Side-chain replacements in a minibinder against a DUF493 protein

The target was a DUF493 domain-containing protein from Bacteriovoracales.

Target sequence: MISELEKFKALLDDQYTWPAPYLFKFIVPSTELKTLEGMVEGNKLSEKPSKNGKYTSVSFTSVCNSSDEVIQMYQKVSTIPGILSL

Starting minibinder sequence: STPEEVLEEVLRAIRREEREAGFTEPYVENLEDVKKILALMSDDEIREFARRQGLSARNGEIAIQIARERRAEQ

The two are predicted to dock like this:
Amino acid sequence: MISELEKFKALLDDQYTWPAPYLFKFIVPSTELKTLEGMVEGNKLSEKPSKNGKYTSVSFTSVCNSSDEVIQMYQKVSTIPGILSL
Amino acid sequence: STPEEVLEEVLRAIRREEREAGFTEPYVENLEDVKKILALMSDDEIREFARRQGLSARNGEIAIQIARERRAEQ
Repeated sequence: MISELEKFKALLDDQYTWPAPYLFKFIVPSTELKTLEGMVEGNKLSEKPSKNGKYTSVSFTSVCNSSDEVIQMYQKVSTIPGILSL
Repeated sequence: STPEEVLEEVLRAIRREEREAGFTEPYVENLEDVKKILALMSDDEIREFARRQGLSARNGEIAIQIARERRAEQ
């Protein structure tokens, strides 16, 4: 049975010709924003807090050399408490 | 489903993702927080989240409407 990771990788490889720009978007508790910033250094982030500031939407485009690089980014940031990957 | 029921469904989906990531403490505490999160998402992002989490298409559209209403509150 093909794993969910292998399915996602196949979808990425169908959709992109690498290297390619890939848009990453996350929602994090605002208390974890600095942690996320440290994990994605070197990217120009667009940060949009919720009205009361409890959550922040973070997006950036990174040129990825393969679907593996996209997956590695998701795996790295998944360690952040409360992160939602879009 | 009522809007409150849809918000409860979204909350359960977010908490399922938190558990799958290995976290035992909820970071999304209540339905008002769910509205804040939905308001940060585009309609397409909400639709895909709903599909991924097994919400019905109808309930995904209700979540989109909730997000739109929240964004319109200024």

All structures and binding outcomes described here were computed rather than measured.

(1) The first mutant carried p.Leu40Val in helix 2, where the binder's leucine lay against target Ile27, Ser50, Tyr55 and Ser57. Predicted affinity was far lower than for the starting design, which remained the current lead. No reliable bound arrangement emerged. Valine is shorter and less suited to a helix, so it probably could not fill the same space.

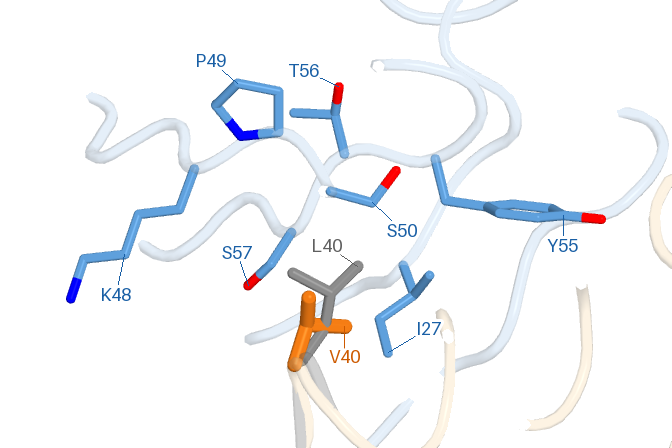
Binder p.Leu40Val laid onto the earlier pose, with the old side chain gray, the new one orange and target residues, including Ile27, Ser50 and Tyr55, blue. Dashes in these pictures mark polar contacts in a single prediction; the text follows the consensus of the predictions, so the two can differ.

(2) The replacement p.Arg52Thr changed a helix 3 arginine that only grazed target Ser85. This mutant came out far behind in the prediction and could not be placed on the target with confidence. So slight a contact does not explain the loss, but the β-branched threonine may have disturbed the helix.

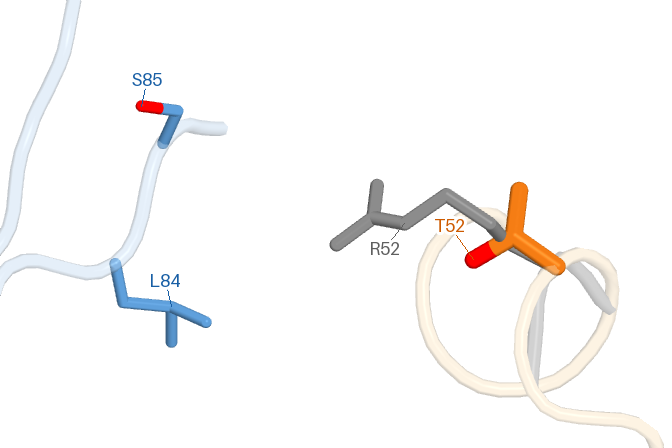
Binder p.Arg52Thr superposed on the earlier pose, beside target Leu84 and Ser85.

(3) In helix 2, p.Ile37Phe enlarged a side chain that rested on target Ile27 and Tyr55. It was predicted to be strongly deleterious. The mutant had no dependable binding geometry, perhaps because the rigid ring fitted poorly in a space suited to isoleucine.

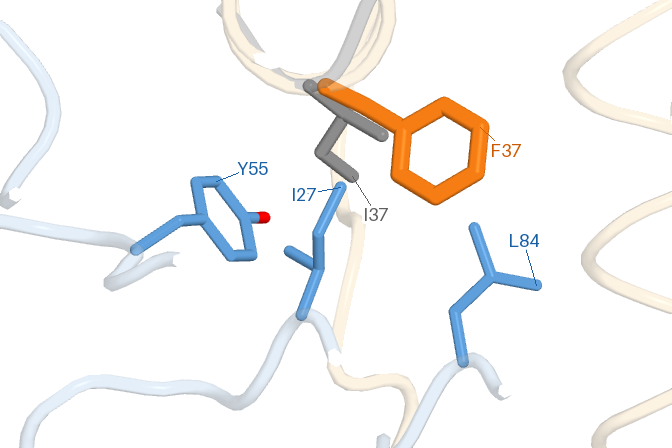
Binder p.Ile37Phe laid onto the earlier pose, with target Ile27, Tyr55 and Leu84.

(4) With p.Lys36Glu, the charge was reversed at a helix 2 position that touched target Asn52. Predicted affinity was far higher, and the mutant became the current lead. Binder Glu36 hydrogen-bonded to target Ser50 and the backbone of Lys51 and Asn52, while packing against these residues and Tyr55. Binder Arg71 also gained a backbone hydrogen bond with target Lys51. A carboxylate probably suited this lysine-rich loop because it can accept hydrogen bonds from backbone amides, which a charged lysine cannot do.

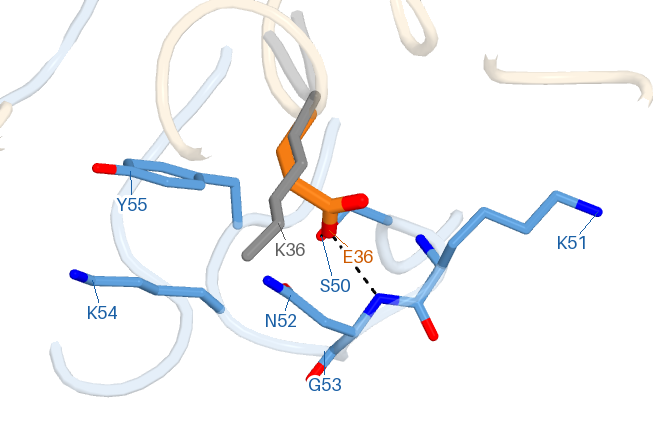
Binder p.Lys36Glu and the target segment from Ser50 to Tyr55.

(5) The next mutant combined p.Asp33Leu and p.Glu36His in helix 2. Binder Asp33 had formed a salt bridge with target Lys54 and a hydrogen bond to Tyr55, while binder Glu36 held target Ser50 to Asn52. The pair fell far behind the current lead in the prediction, with no trustworthy bound model. Removing acids from a basic surface was a plausible cause, although the share of each replacement was unresolved.

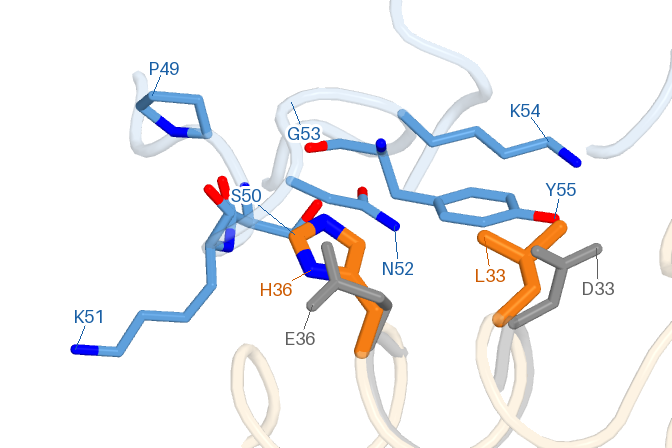
Binder p.Asp33Leu and p.Glu36His superposed on the earlier pose, with target Pro49 to Tyr55.

(6) In helix 1, p.Glu17Ile replaced a glutamate that only brushed target Leu84. The change was predicted to be beneficial and was carried forward. Binder Ile17 packed against that leucine, suggesting that a nonpolar side chain was a better neighbour for it than a charged one.

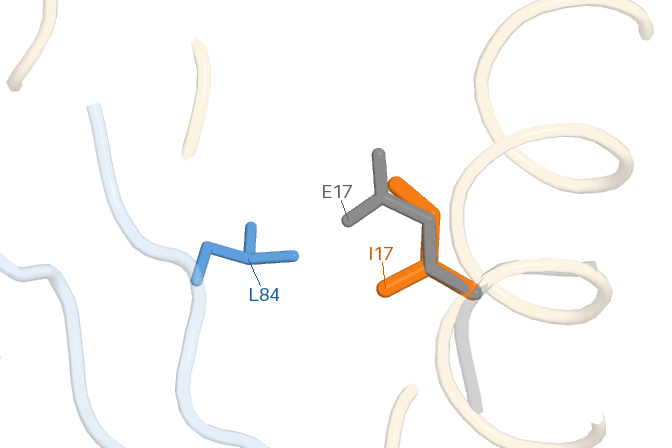
Binder p.Glu17Ile beside target Leu84.

(7) The replacements p.Phe23Tyr and p.Asp33Val were made together. The binder's loop residue Phe23 had rested on target Pro81, and its Asp33 had paired with target Lys54 and touched Tyr55. Predicted affinity was much lower than for the current lead. Binder Tyr23 hydrogen-bonded to the backbone of target Ser78 and Ile80 and contacted Ile80 and Pro81, whereas binder Val33 retained only target Tyr55. The lost salt bridge may have outweighed the new bonds, but the tyrosine was not assessed alone.

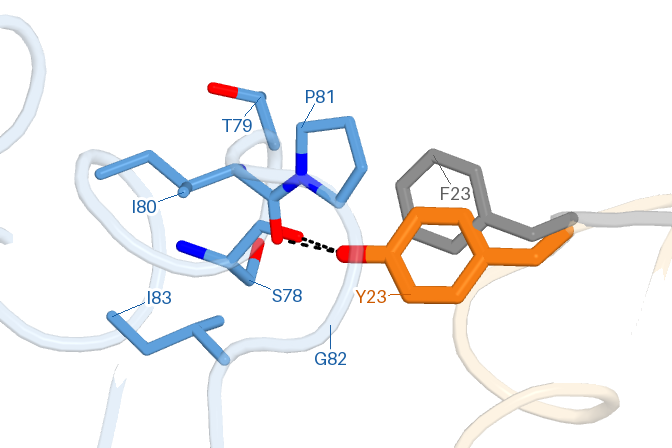
Binder p.Phe23Tyr with target Ser78 to Ile83.

(8) The replacement p.Glu36Arg put a positive charge where the binder's glutamate had hydrogen-bonded to target Ser50, Lys51 and Asn52. In the prediction, the mutant came out far behind. The arginine made no lasting contact, binder Tyr27 exchanged packing on target Pro81 for Tyr55, and binder Leu40 lost target Lys48. Like the original lysine, arginine was presumably a poor match for a positive loop offering hydrogen-bond donors.

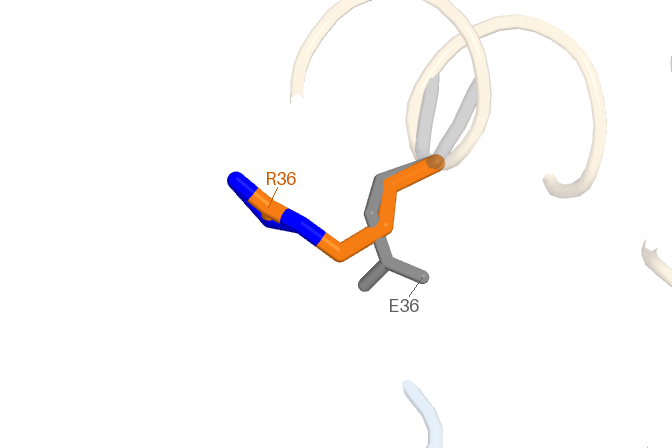
Binder p.Glu36Arg, with the old binder laid onto the new pose and no target residue near enough to draw.

(9) This mutant paired p.Glu18Leu in helix 1 with p.Glu48Arg in helix 3. Neither glutamate had touched the target consistently. Predicted affinity was higher, and both replacements entered the current lead. Binder Leu18 lay against target Gly82 and Leu84, and binder Arg48 just reached target Leu86. The binder's Phe23 gained target Thr79, while its Ile17 lost target Leu84. Either the new packing or the removal of negative charge could have helped, and neither replacement could be credited alone.

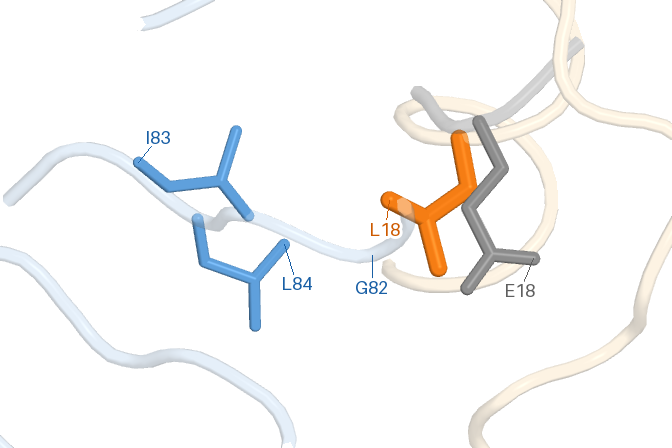
Binder p.Glu18Leu with target Gly82, Ile83 and Leu84.

(10) In helix 3, p.Arg52Tyr exchanged an arginine in marginal contact with target Ser85 and Leu86. It was predicted to be neutral and was not retained. The tyrosine had no persistent target contact. Arginine therefore seemed dispensable here, and the earlier loss with threonine more likely reflected that residue's shape.

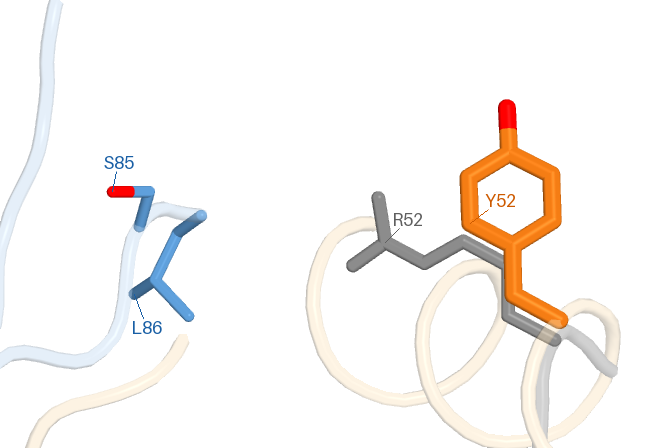
Binder p.Arg52Tyr near target Ser85 and Leu86.

(11) With p.Leu18Asn, a polar residue replaced the helix 1 leucine that covered target Gly82 and Leu84. Predicted affinity was about the same, so leucine stayed. Binder Asn18 only skimmed target Gly82 and Ile83, but binder Ile17 regained target Leu84 and binder Met41 reached target Ile27. These neighbours may have compensated, or the leucine's packing may have contributed little.

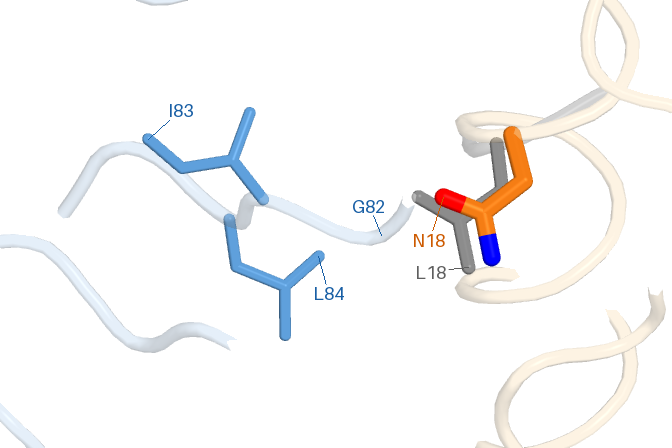
Binder p.Leu18Asn with target Gly82 to Leu84.

(12) The replacement p.Asp33Tyr removed the helix 2 carboxylate that formed a salt bridge with target Lys54 and a hydrogen bond to Tyr55. The predicted effect was strongly deleterious. The new ring merely packed against target Tyr55. In addition, binder Glu29 lost its own salt bridge to target Lys54, and binder Glu36 lost contact with target Tyr55. A bulky, uncharged residue apparently disrupted the surrounding polar network.

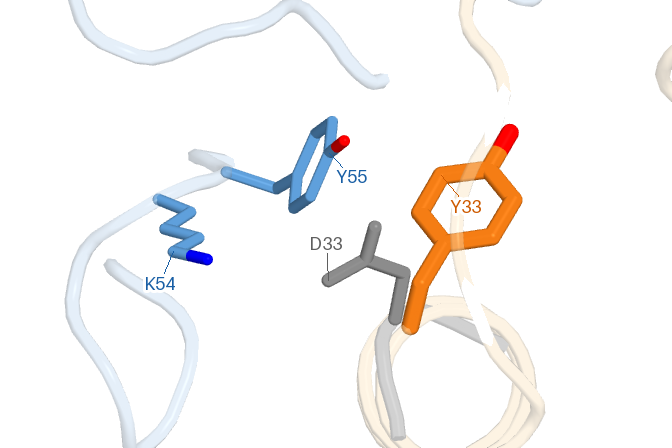
Binder p.Asp33Tyr with target Lys54 and Tyr55.

(13) Another mutant joined p.Tyr27Val with p.Glu36Gln. The binder's loop tyrosine had touched target Pro81 and Gly82 and made a backbone hydrogen bond with Tyr55, while the glutamate engaged target Ser50 to Asn52 and Tyr55. The mutant came out behind in the prediction. Binder Val27 kept the backbone bond and target Gly82 but lost Pro81. Binder Gln36 preserved the glutamate's hydrogen bonds, though not its packing against target Lys51. The missing ring, the missing charge or both could have been responsible.

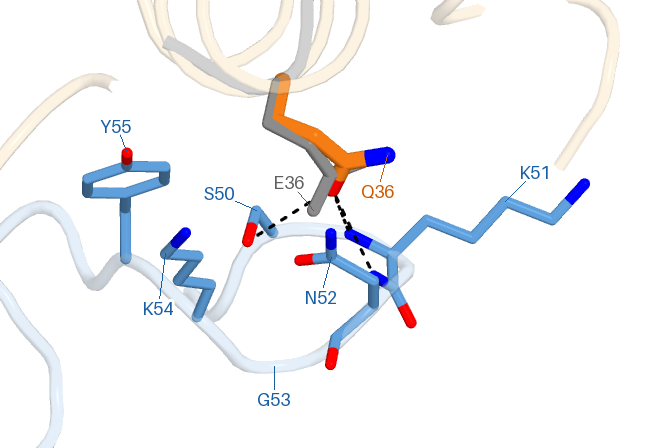
Binder p.Glu36Gln alongside target Ser50 to Tyr55.

(14) Near the binder's C terminus, p.Glu73Ser shortened a loop residue that made a backbone hydrogen bond with target Lys51. The prediction placed it level with the current lead, which was kept. Serine made the same bond, as expected of a contact that depends little on the side chain.

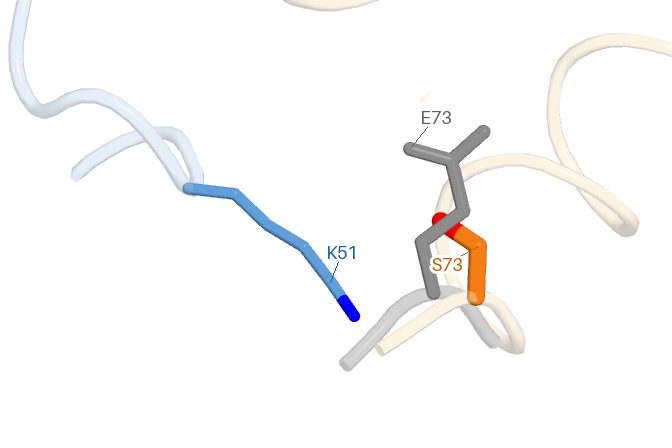
Binder p.Glu73Ser beside target Lys51.

(15) The replacement p.Ile37Phe was made again, now in a background where the helix 2 isoleucine contacted target Tyr55 and Leu84. Predicted affinity was lower. The phenylalanine kept these partners and added target Ile27, and binder Ile17 regained target Leu84. However, binder Ile14 and Leu18 lost that leucine, and binder Phe23 lost target Thr79. The larger ring seemed to fit only at the expense of nearby packing.

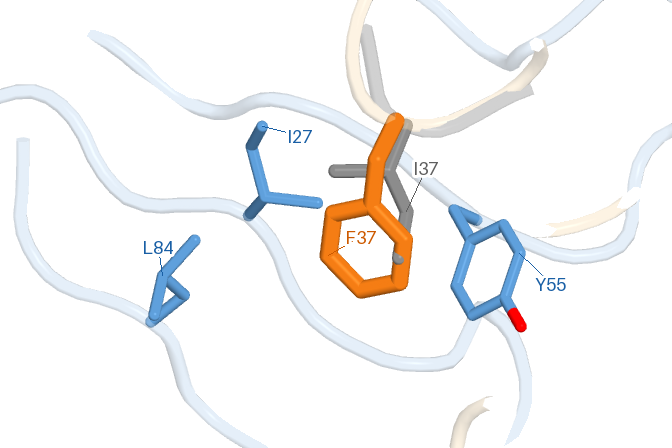
Binder p.Ile37Phe among target Ile27, Tyr55 and Leu84.

(16) In helix 2, p.Leu40Ser replaced a leucine that nestled among target Ile27, Lys48, Ser50, Tyr55, Thr56 and Ser57 and made a backbone hydrogen bond with Lys25. The prediction put this mutant far behind. Serine made only glancing contact with target Lys25, Ile27 and Ser57. Together with the valine result, this suggested that the target's strands called for leucine's reach and nonpolar bulk.

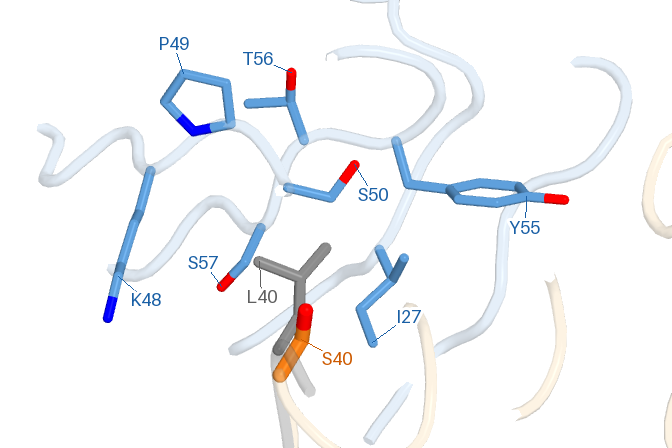
Binder p.Leu40Ser with target Ile27, Lys48 to Ser50 and Tyr55 to Ser57.

(17) With p.Glu45Asp, a shorter acid replaced the helix 3 glutamate that formed a salt bridge with target Lys25 and lay against both Lys25 and Leu86. The change was predicted to be neutral and was not adopted. Aspartate kept the salt bridge and the leucine contact, so side-chain length appeared to matter little.

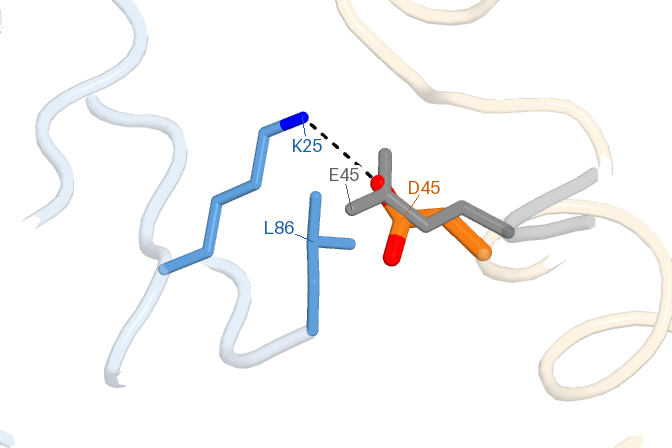
Binder p.Glu45Asp with target Lys25 and Leu86.

(18) The combination of p.Glu36Tyr and p.Glu45His altered the binder acids that engaged the target's Ser50 to Asn52 loop and its Lys25, respectively. Predicted affinity was far lower. Binder Tyr36 touched the loop without hydrogen-bonding to it, and binder His45 touched target Lys25 without a salt bridge and no longer reached Leu86. Binder Leu40 also lost target Thr56. Packing probably could not substitute for the polar bonds, although the two effects were not separated.

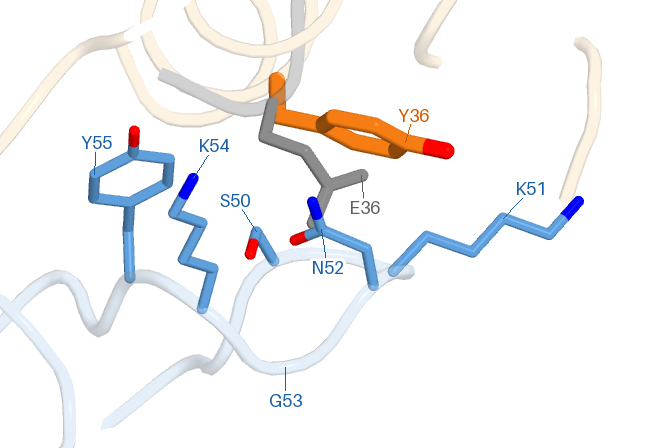
Binder p.Glu36Tyr alongside target Ser50 to Tyr55.

The best design overall was mutant 9, which carried p.Glu17Ile, p.Glu18Leu, p.Lys36Glu and p.Glu48Arg. It came out far ahead of the starting design in the prediction, and its interface was modelled with confidence.

Final minibinder sequence: STPEEVLEEVLRAIRRILREAGFTEPYVENLEDVKEILALMSDDEIRRFARRQGLSARNGEIAIQIARERRAEQ

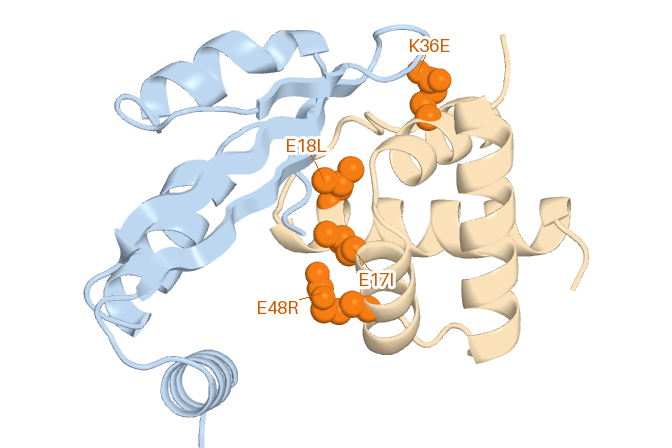
The final complex, with the target pale blue, the binder pale orange and side chains that differ from the start as orange spheres.

Taken together, the predictions favored a binder that presented acids from helix 2 to the target's Ser50 to Tyr55 segment. Glutamate at binder position 36 gave the largest gain, probably by accepting hydrogen bonds from the loop, whereas lysine and arginine fared far worse. Binder Asp33, alongside Glu29, paired with target Lys54, and every mutant lacking that aspartate fell far behind. On the same helix, position 40 favored leucine over the smaller valine or serine, and position 37 favored isoleucine over phenylalanine in both backgrounds.

Around this core, the favored design covered target Thr79 to Leu84 with binder Ile14, Leu18, Phe23 and Tyr27. Isoleucine was preferred to glutamate at binder position 17, position 18 accepted leucine or asparagine, and either acid at position 45 could pair with target Lys25. Binder position 73 tolerated serine, and position 52 tolerated tyrosine, although threonine there was strongly disfavored in the starting design. Above all, the predictions favored keeping the acids at binder positions 33 and 36, avoiding positive charge at 36, and neither shrinking Leu40 nor enlarging Ile37.